# Nanobody variants against a Chloroflexota sortilin N-terminal domain-containing protein

The target is a sortilin N-terminal domain-containing protein from a Chloroflexota bacterium, possibly a single domain of it: MNVVVVDPRNPKNVFAAGIAGVFRSNDAGLNWESKSNGLENAAIVALAQNPTKPDTLFASTENGKIFRSDDGAQSWQFVSAGETK

The starting nanobody, numbered sequentially along its chain, is: EVQLVESGGGLVRAGGSLRLSCAASLRSSSIIIIEMGWFRQDPGKEREFVAAINFLNNVTSYPDSVKGRFTISKDNARNAVYLQMNNLKPEDTAVYYCAVRVLNMLKPEVLEYWGQGTQVTVSS

All structures and effects on binding are computed predictions rather than measurements.

## CDR3 and the rim of the interface

Variant 1 combines p.Met105Pro and p.Pro108Glu in CDR3 and is predicted to destabilize the complex relative to the starting design. In that design, Met105 lies against target Ala17, Gly18 and Phe23, and Pro108 also meets Phe23. The variant has no reliable binding pose. Losing methionine's reach and placing a charge beside an aromatic ring could both contribute.

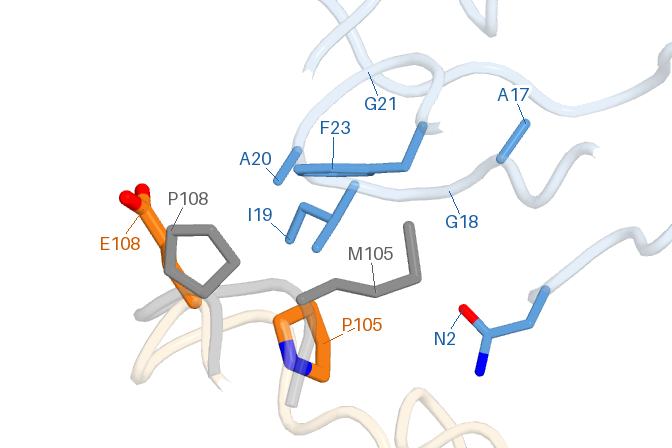
The p.Met105Pro and p.Pro108Glu variant is overlaid on the earlier pose near target Ala17, Gly18 and Phe23, with old side chains gray, new ones orange and target residues blue. These views use one predicted model apiece and draw its polar contacts as dashes; the text follows the consensus of the predictions, so the two can differ.

Variant 2, p.Ser30Thr in CDR1, leaves predicted stability essentially unchanged. Ser30 grazes target Asn2 and Ile19, whereas threonine grazes only Asn2, and binder Met105 gains a contact with Asn2. An extra methyl group seems to matter little here, and the starting design remains the current lead.

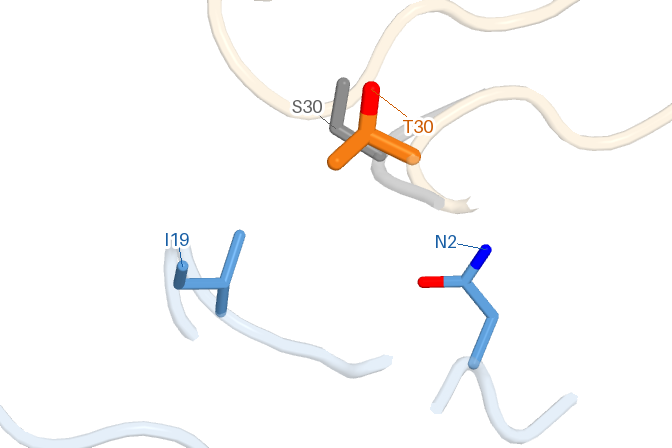
The p.Ser30Thr change is shown beside target Asn2 and Ile19.

Variant 3 pairs p.Asn57Leu in CDR2 with p.Arg101Asp in CDR3, and strong destabilization is predicted. In the current lead, Asn57 rests on target Pro11 and hydrogen-bonds to its backbone, while Arg101 lies against target Leu30. Leucine cannot make that bond, and aspartate is much shorter and oppositely charged. Either change could explain why no dependable pose emerges.

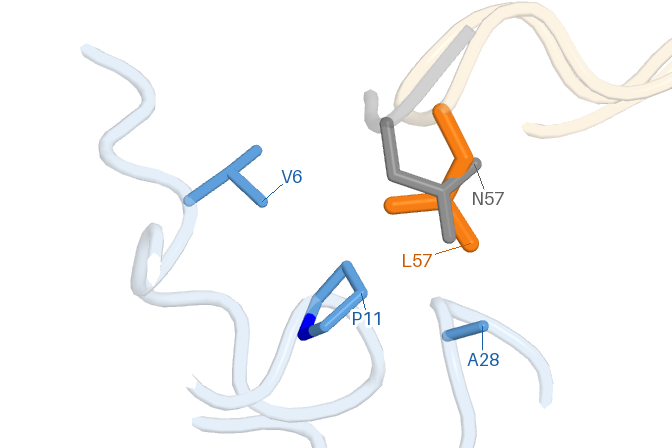
The p.Asn57Leu change is shown with target Val6, Pro11 and Ala28.

Variant 4 carries p.Pro108Glu alone and is predicted to destabilize the complex. Glutamate still touches target Phe23, so a lost contact is not the explanation. A carboxylate may be a poorer partner for the aromatic ring, or proline's rigidity may help shape CDR3.

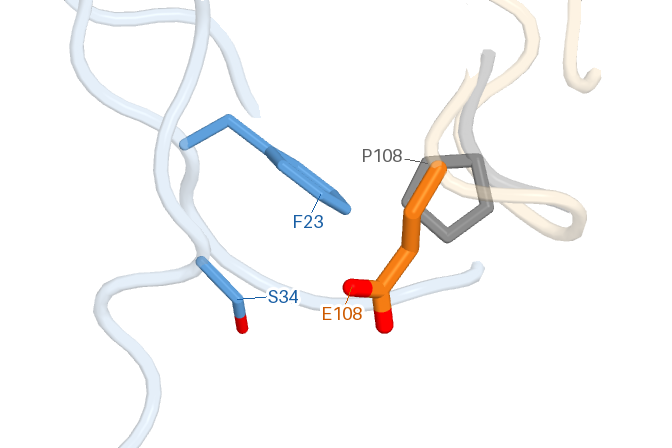
The p.Pro108Glu change is shown near target Phe23 and Ser34.

In variant 5, p.Ile32Val in CDR1 accompanies p.Asn57Leu, and the pair is predicted to destabilize the complex severely. Ile32 ordinarily contacts target Asn2 and Asn57 contacts target Pro11, but this variant cannot be placed with confidence. Its resemblance to variant 3 casts suspicion on Leu57, although the shorter valine may also contribute.

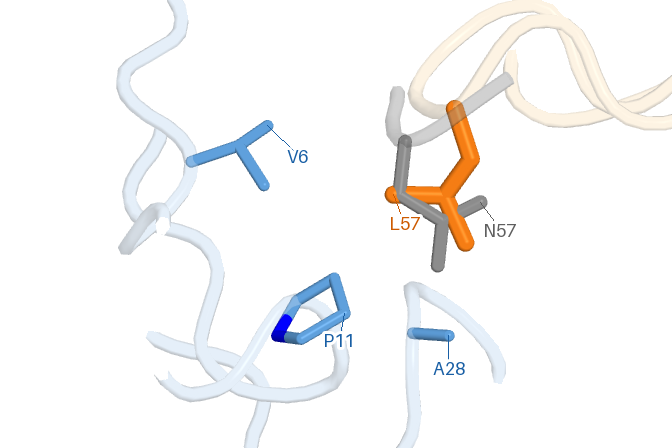
The p.Asn57Leu change is drawn among target Val6, Pro11 and Ala28.

Variant 6, p.Arg101Asn, is predicted to destabilize the complex. Arginine's contact with target Leu30 gives way to an uncertain pose. Arginine has a long aliphatic stem that can lie along a leucine, and the short, polar asparagine probably cannot substitute for it.

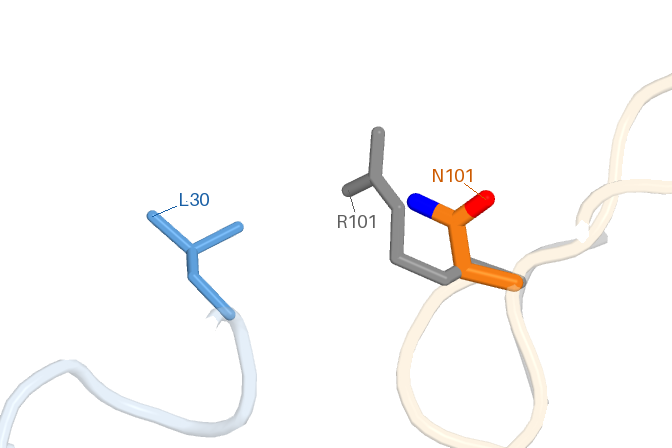
The p.Arg101Asn change is shown next to target Leu30.

## The surface around target Trp32

Variant 7 introduces p.Leu56Met in CDR2 and p.Pro108Tyr in CDR3, with a large predicted loss of stability. Leu56 sits on a hydrophobic patch formed by target strand residues Val4, Val14 and Trp32, and Pro108 meets target Phe23. No convincing pose remains. Methionine is nonpolar but more flexible than leucine, and tyrosine is far bulkier than proline; their effects cannot be separated.

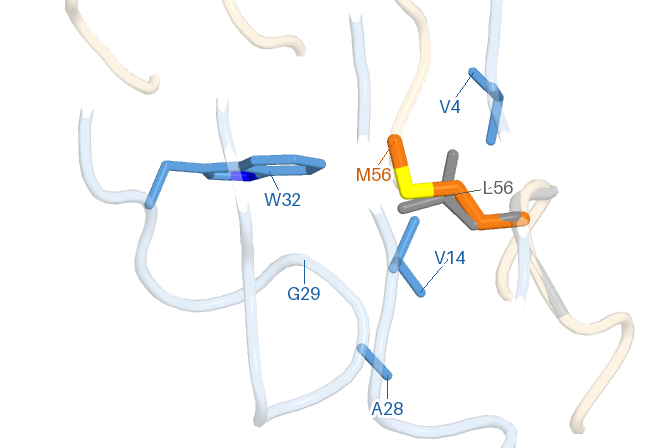
The p.Leu56Met change is shown with target Val4, Val14 and Trp32.

Variant 8 combines p.Asn54Val in CDR2 with p.Leu103Glu and p.Met105Phe in CDR3, and is predicted to destabilize the complex markedly. Valine cannot reproduce the hydrogen bond from Asn54 to the target Ala28 backbone. Glutamate puts a charge where Leu103 meets target Trp32, and a rigid ring replaces Met105 beside target Gly18 and Phe23. Any of these could account for the unresolved pose.

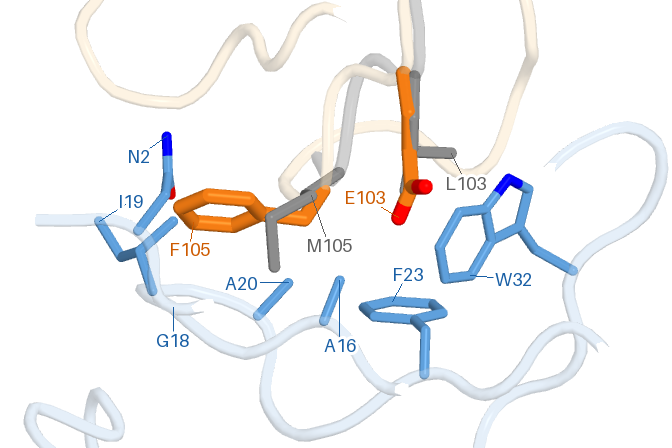
The p.Met105Phe and p.Leu103Glu changes are overlaid on the earlier pose near target Gly18, Phe23 and Trp32.

Variant 9 makes two CDR3 changes, p.Leu103Phe and p.Glu112Asp, and is predicted to stabilize the complex strongly. Leu103 contacts only target Trp32, whereas phenylalanine reaches both Trp32 and Phe23. Binder Met105 also extends its contacts to target Ile19 and Ala20. Neither acid at binder position 112 has a persistent target contact, so aromatic packing is the likelier explanation, though the changes are not tested separately. Both carry forward in the new current lead.

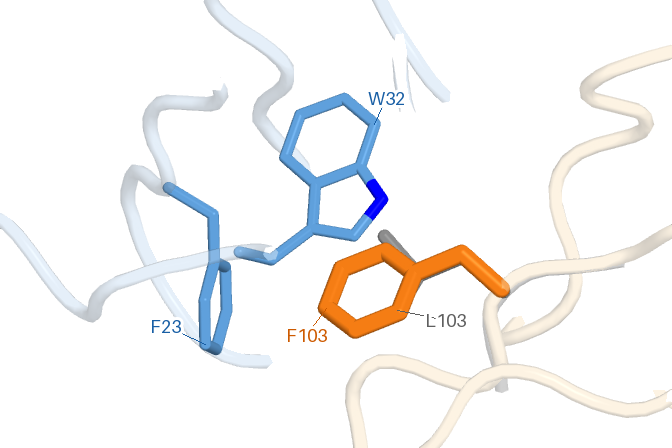
The p.Leu103Phe change is shown with target Phe23 and Trp32.

For variant 10, which carries p.Leu56Thr, p.Met105Lys and p.Pro108Leu, the prediction is severe destabilization. Threonine offers less nonpolar surface to target Val4, Val14 and Trp32. Lysine brings a charge to the uncharged target stretch from Ala17 to Ala20, and leucine removes proline's constraint beside target Phe23. With no trustworthy pose, these remain possible causes only.

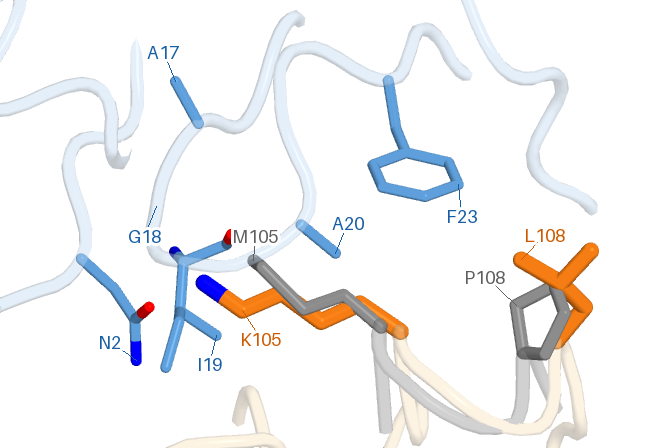
The p.Met105Lys and p.Pro108Leu changes are superimposed on the earlier pose beside target Ala17 to Ala20 and Phe23.

Variant 11, with p.Leu56Tyr and p.Phe103Ala, is predicted to destabilize the complex substantially. Both binder positions contact target Trp32 in the current lead, and the variant has no well-defined pose. Alanine removes the ring spanning target Phe23 and Trp32, which might suffice, so the result says little about tyrosine itself.

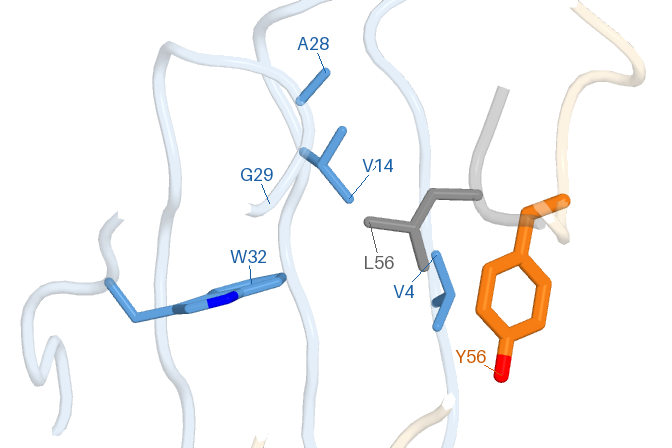
The p.Leu56Tyr change is overlaid on the earlier pose with target Val4, Val14 and Trp32.

Variant 12 has the single change p.Asn57Phe, and a large drop in stability is predicted. Asparagine's packing and backbone hydrogen bond at target Pro11 give way to an unreliable pose. Together with the Leu57 variants, this suggests that the site suits a compact polar side chain better than a larger hydrophobic one.

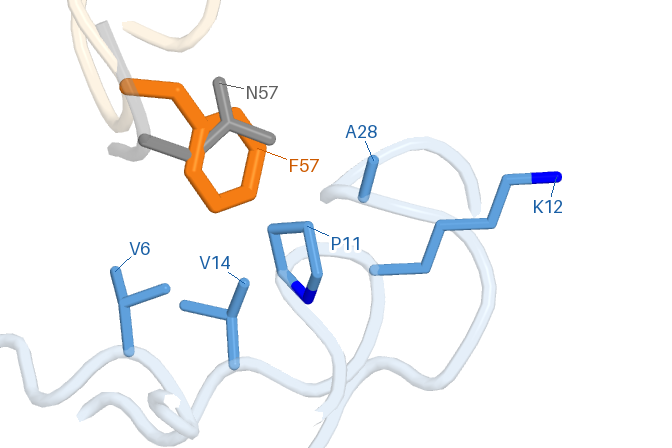
The p.Asn57Phe change is shown near target Pro11, Lys12 and Val14.

Variant 13, p.Phe103Asn, is predicted to destabilize the complex sharply. A small amide replaces the ring that contacts target Phe23 and Trp32, and the binder is no longer confidently placed. This isolated change supports a need for hydrophobic bulk here, consistent with the variants containing Glu103 or Ala103.

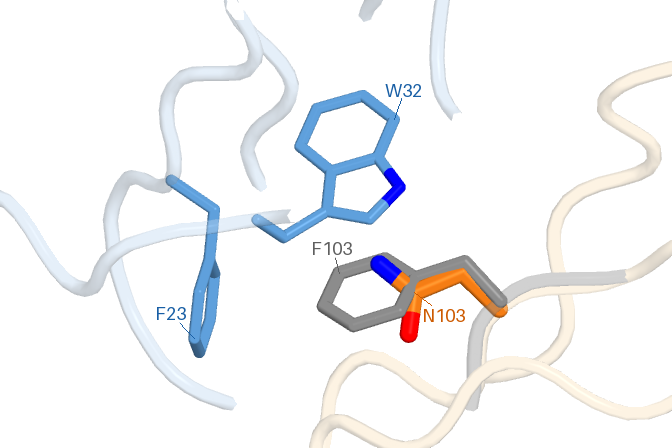
The p.Phe103Asn change is superimposed on the earlier pose beside target Phe23 and Trp32.

## The target's loops and N-terminal segment

Variant 14 joins p.Ser29Gln in CDR1 with p.Arg101Trp in CDR3 and is predicted to destabilize the complex greatly. Ser29 hydrogen-bonds to target Asn2 through its own backbone, which glutamine could in principle also do. A broad, rigid tryptophan may fit poorly where arginine meets target Leu30, but the pose is too uncertain to assign a cause.

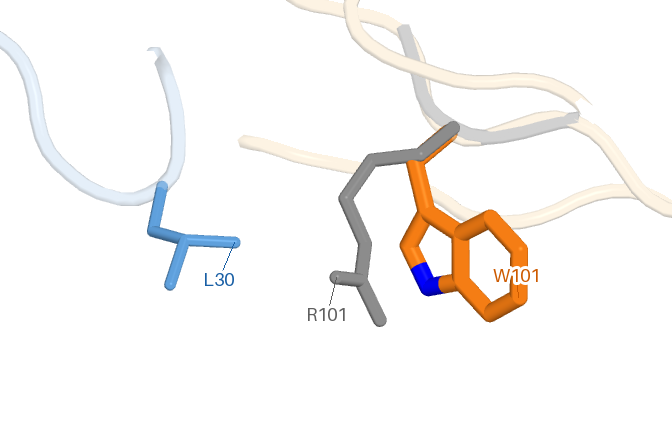
The p.Arg101Trp change is overlaid on the earlier pose next to target Leu30.

Variant 15 comprises p.Ser30Tyr, p.Met105Leu and p.Pro108Ile, and the complex is predicted to be much less stable. Tyr30 packs against target Ile19, which serine only grazes, and Ile108 contacts target Ala20 as well as Phe23. However, Leu105 meets only target Asn2 and Phe23, giving up methionine's coverage of Ala17 to Ala20. Binder Ile31 also loses its backbone hydrogen bond to target Asn2, and binder Leu56 loses target Val4 and Trp32. The local gains appear to come at the expense of the wider fit.

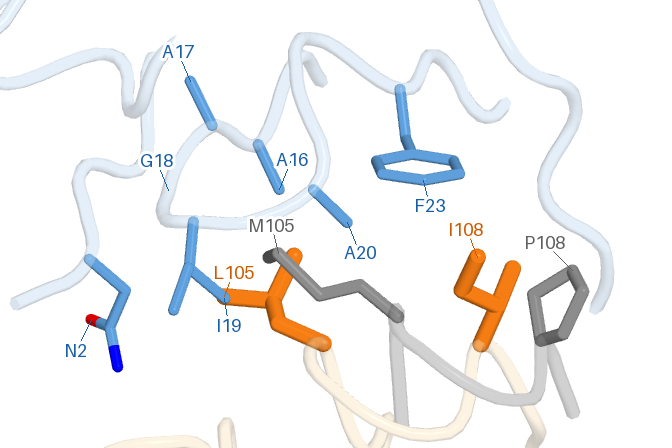
The p.Met105Leu and p.Pro108Ile changes are shown with target Asn2, Ala17 to Ala20 and Phe23.

Variant 16 contains p.Ile34Asp, p.Asn57Lys and p.Leu106Ala, one in each CDR, and is predicted to destabilize the complex heavily. Charges replace Ile34 at target Gly29 and Asn57 at target Pro11, while alanine shortens the side chain that meets target Ile19. No credible pose is obtained, and the three effects cannot be disentangled.

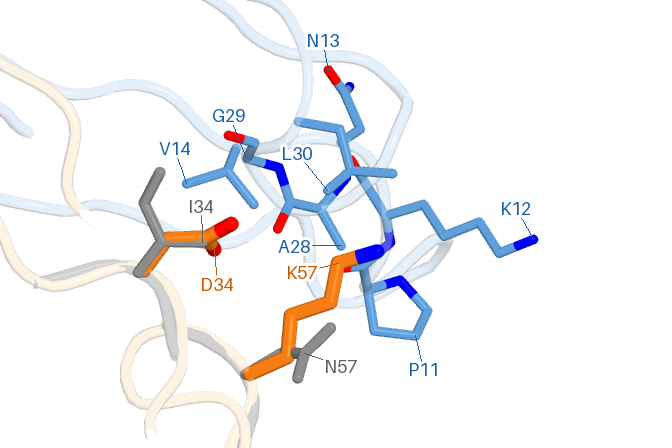
The p.Asn57Lys and p.Ile34Asp changes are overlaid on the earlier pose near target Pro11, Lys12, Gly29 and Leu30.

Variant 17, p.Leu56Phe, is predicted to stabilize the complex. Phenylalanine keeps leucine's contacts with target Val4, Val14 and Trp32 and adds Val6, Ala28 and Gly29, suggesting that the larger ring fills this patch more completely. Binder Ser29 gains packing and a hydrogen bond to the backbone of target Met1. The improvement comes even though binder Asn57 loses its hydrogen bond to target Pro11 and binder Arg101 leaves target Leu30, so neither interaction seems indispensable. This variant becomes the current lead.

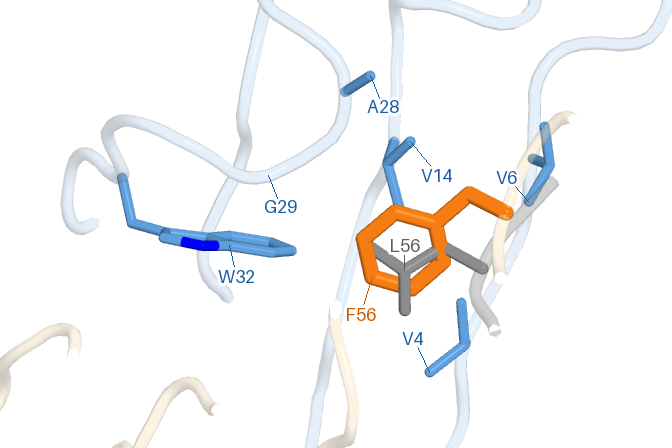
The p.Leu56Phe change is shown among target Val4, Val6, Val14, Ala28, Gly29 and Trp32.

Variant 18 makes three CDR1 changes, p.Ser30Glu, p.Ile34Thr and p.Glu35Lys, and a gain in stability is predicted. Where serine only brushes target Ile19, Glu30 lies against Gly18 and Ile19 and hydrogen-bonds to the Ile19 backbone. Thr34 retains the contact with target Gly29, and binder position 35 has no lasting target contact before or after. Elsewhere, binder Met105 exchanges target Gly18 and Ala20 for Ala16, and binder Ile32 leaves target Asn2. Glutamate's reach to the loop backbone is a plausible source of the gain, but it is not isolated. All three changes enter the current lead.

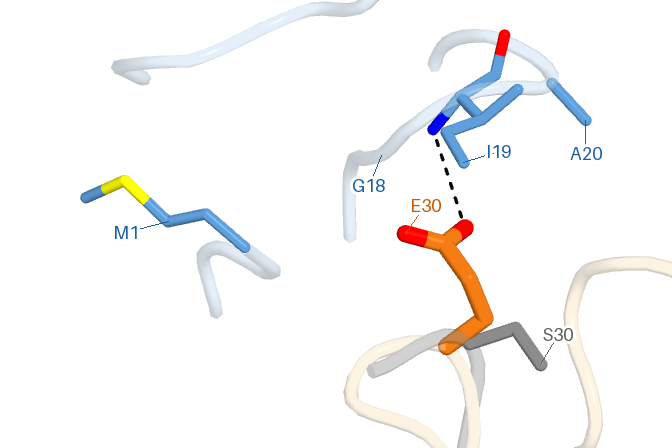
The p.Ser30Glu change is shown beside target Gly18, Ile19 and Ala20.

Variant 19 combines p.Ser29Gly, p.Ile32Phe and p.Pro108Ile, and is predicted to destabilize the complex strongly. Gly29 skims target Asn2, where serine by now has no stable contact. Phe32 adds target Asn2 and Ala16 to isoleucine's contact with Val4, and Ile108 still meets target Phe23. Binder Asn57 regains its hydrogen bond to target Pro11, and binder Met105 recovers target Gly18 and Ala20. However, binder Glu30 loses target Gly18 and its bond to Ile19, and binder Phe56 loses target Val6. These losses, or altered loop flexibility, may outweigh the added contacts.

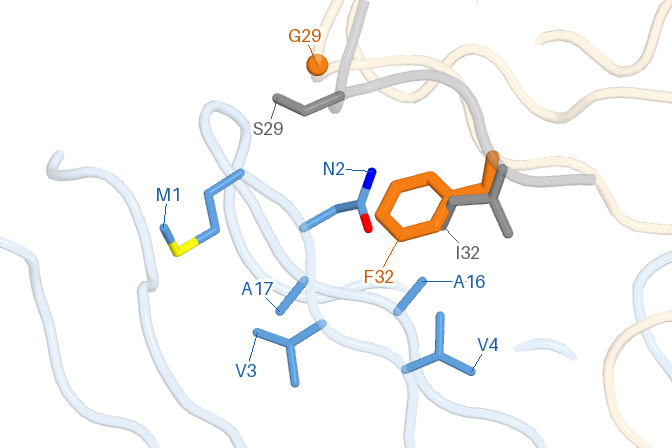
The p.Ile32Phe and p.Ser29Gly changes are shown with target Asn2, Val4 and Ala16.

## The resulting interface

The best design is variant 18, which carries p.Ser30Glu, p.Ile34Thr, p.Glu35Lys, p.Leu56Phe, p.Leu103Phe and p.Glu112Asp. Its interface is modelled with confidence, and its complex is predicted to be far more stable than that of the starting design.

Its sequence is: EVQLVESGGGLVRAGGSLRLSCAASLRSSEIIITKMGWFRQDPGKEREFVAAINFFNNVTSYPDSVKGRFTISKDNARNAVYLQMNNLKPEDTAVYYCAVRVFNMLKPEVLDYWGQGTQVTVSS

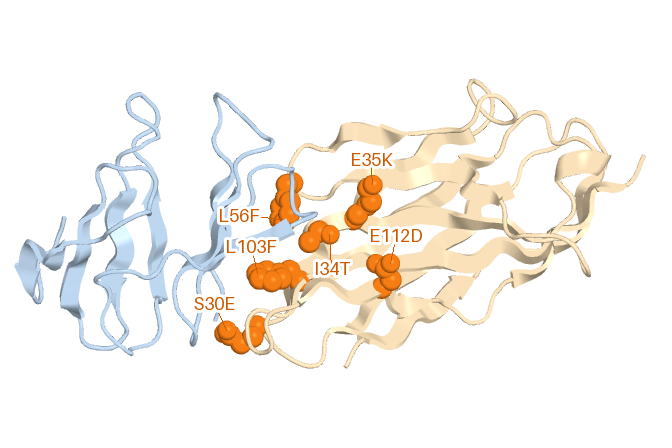
The whole final complex is shown with the target pale blue, the binder pale orange and the side chains that differ from the start as orange spheres.

The predictions favor a hydrophobic core with phenylalanine at two binder positions. Phe56 covers target Val4, Val6, Val14, Ala28, Gly29 and Trp32, while Phe103 spans target Phe23 and Trp32. Beside them, the favored design keeps flexible Met105 on target Ala16, Ala17 and Phe23, rigid Pro108 on Phe23, Leu106 on Ile19 and Ile32 on Val4. Of these four, only Pro108 is tested alone.

At the target's loops, the predictions favor polar binder side chains that suit the exposed backbone. Glu30 hydrogen-bonds to target Ile19 and Asn54 to target Ala28, while Asn57 rests on target Pro11 and Thr34 on target Gly29.

The clearest binder changes to avoid are a small polar residue at position 103, a bulky hydrophobic one at 57, an acid at 108 and, at least in the starting design, shortening Arg101 to asparagine. Every variant replacing Met105 also fares worse, though always alongside other changes. Added contacts are not enough in these predictions when they accompany a poorer fit at the hydrophobic core or the target Ile19 loop.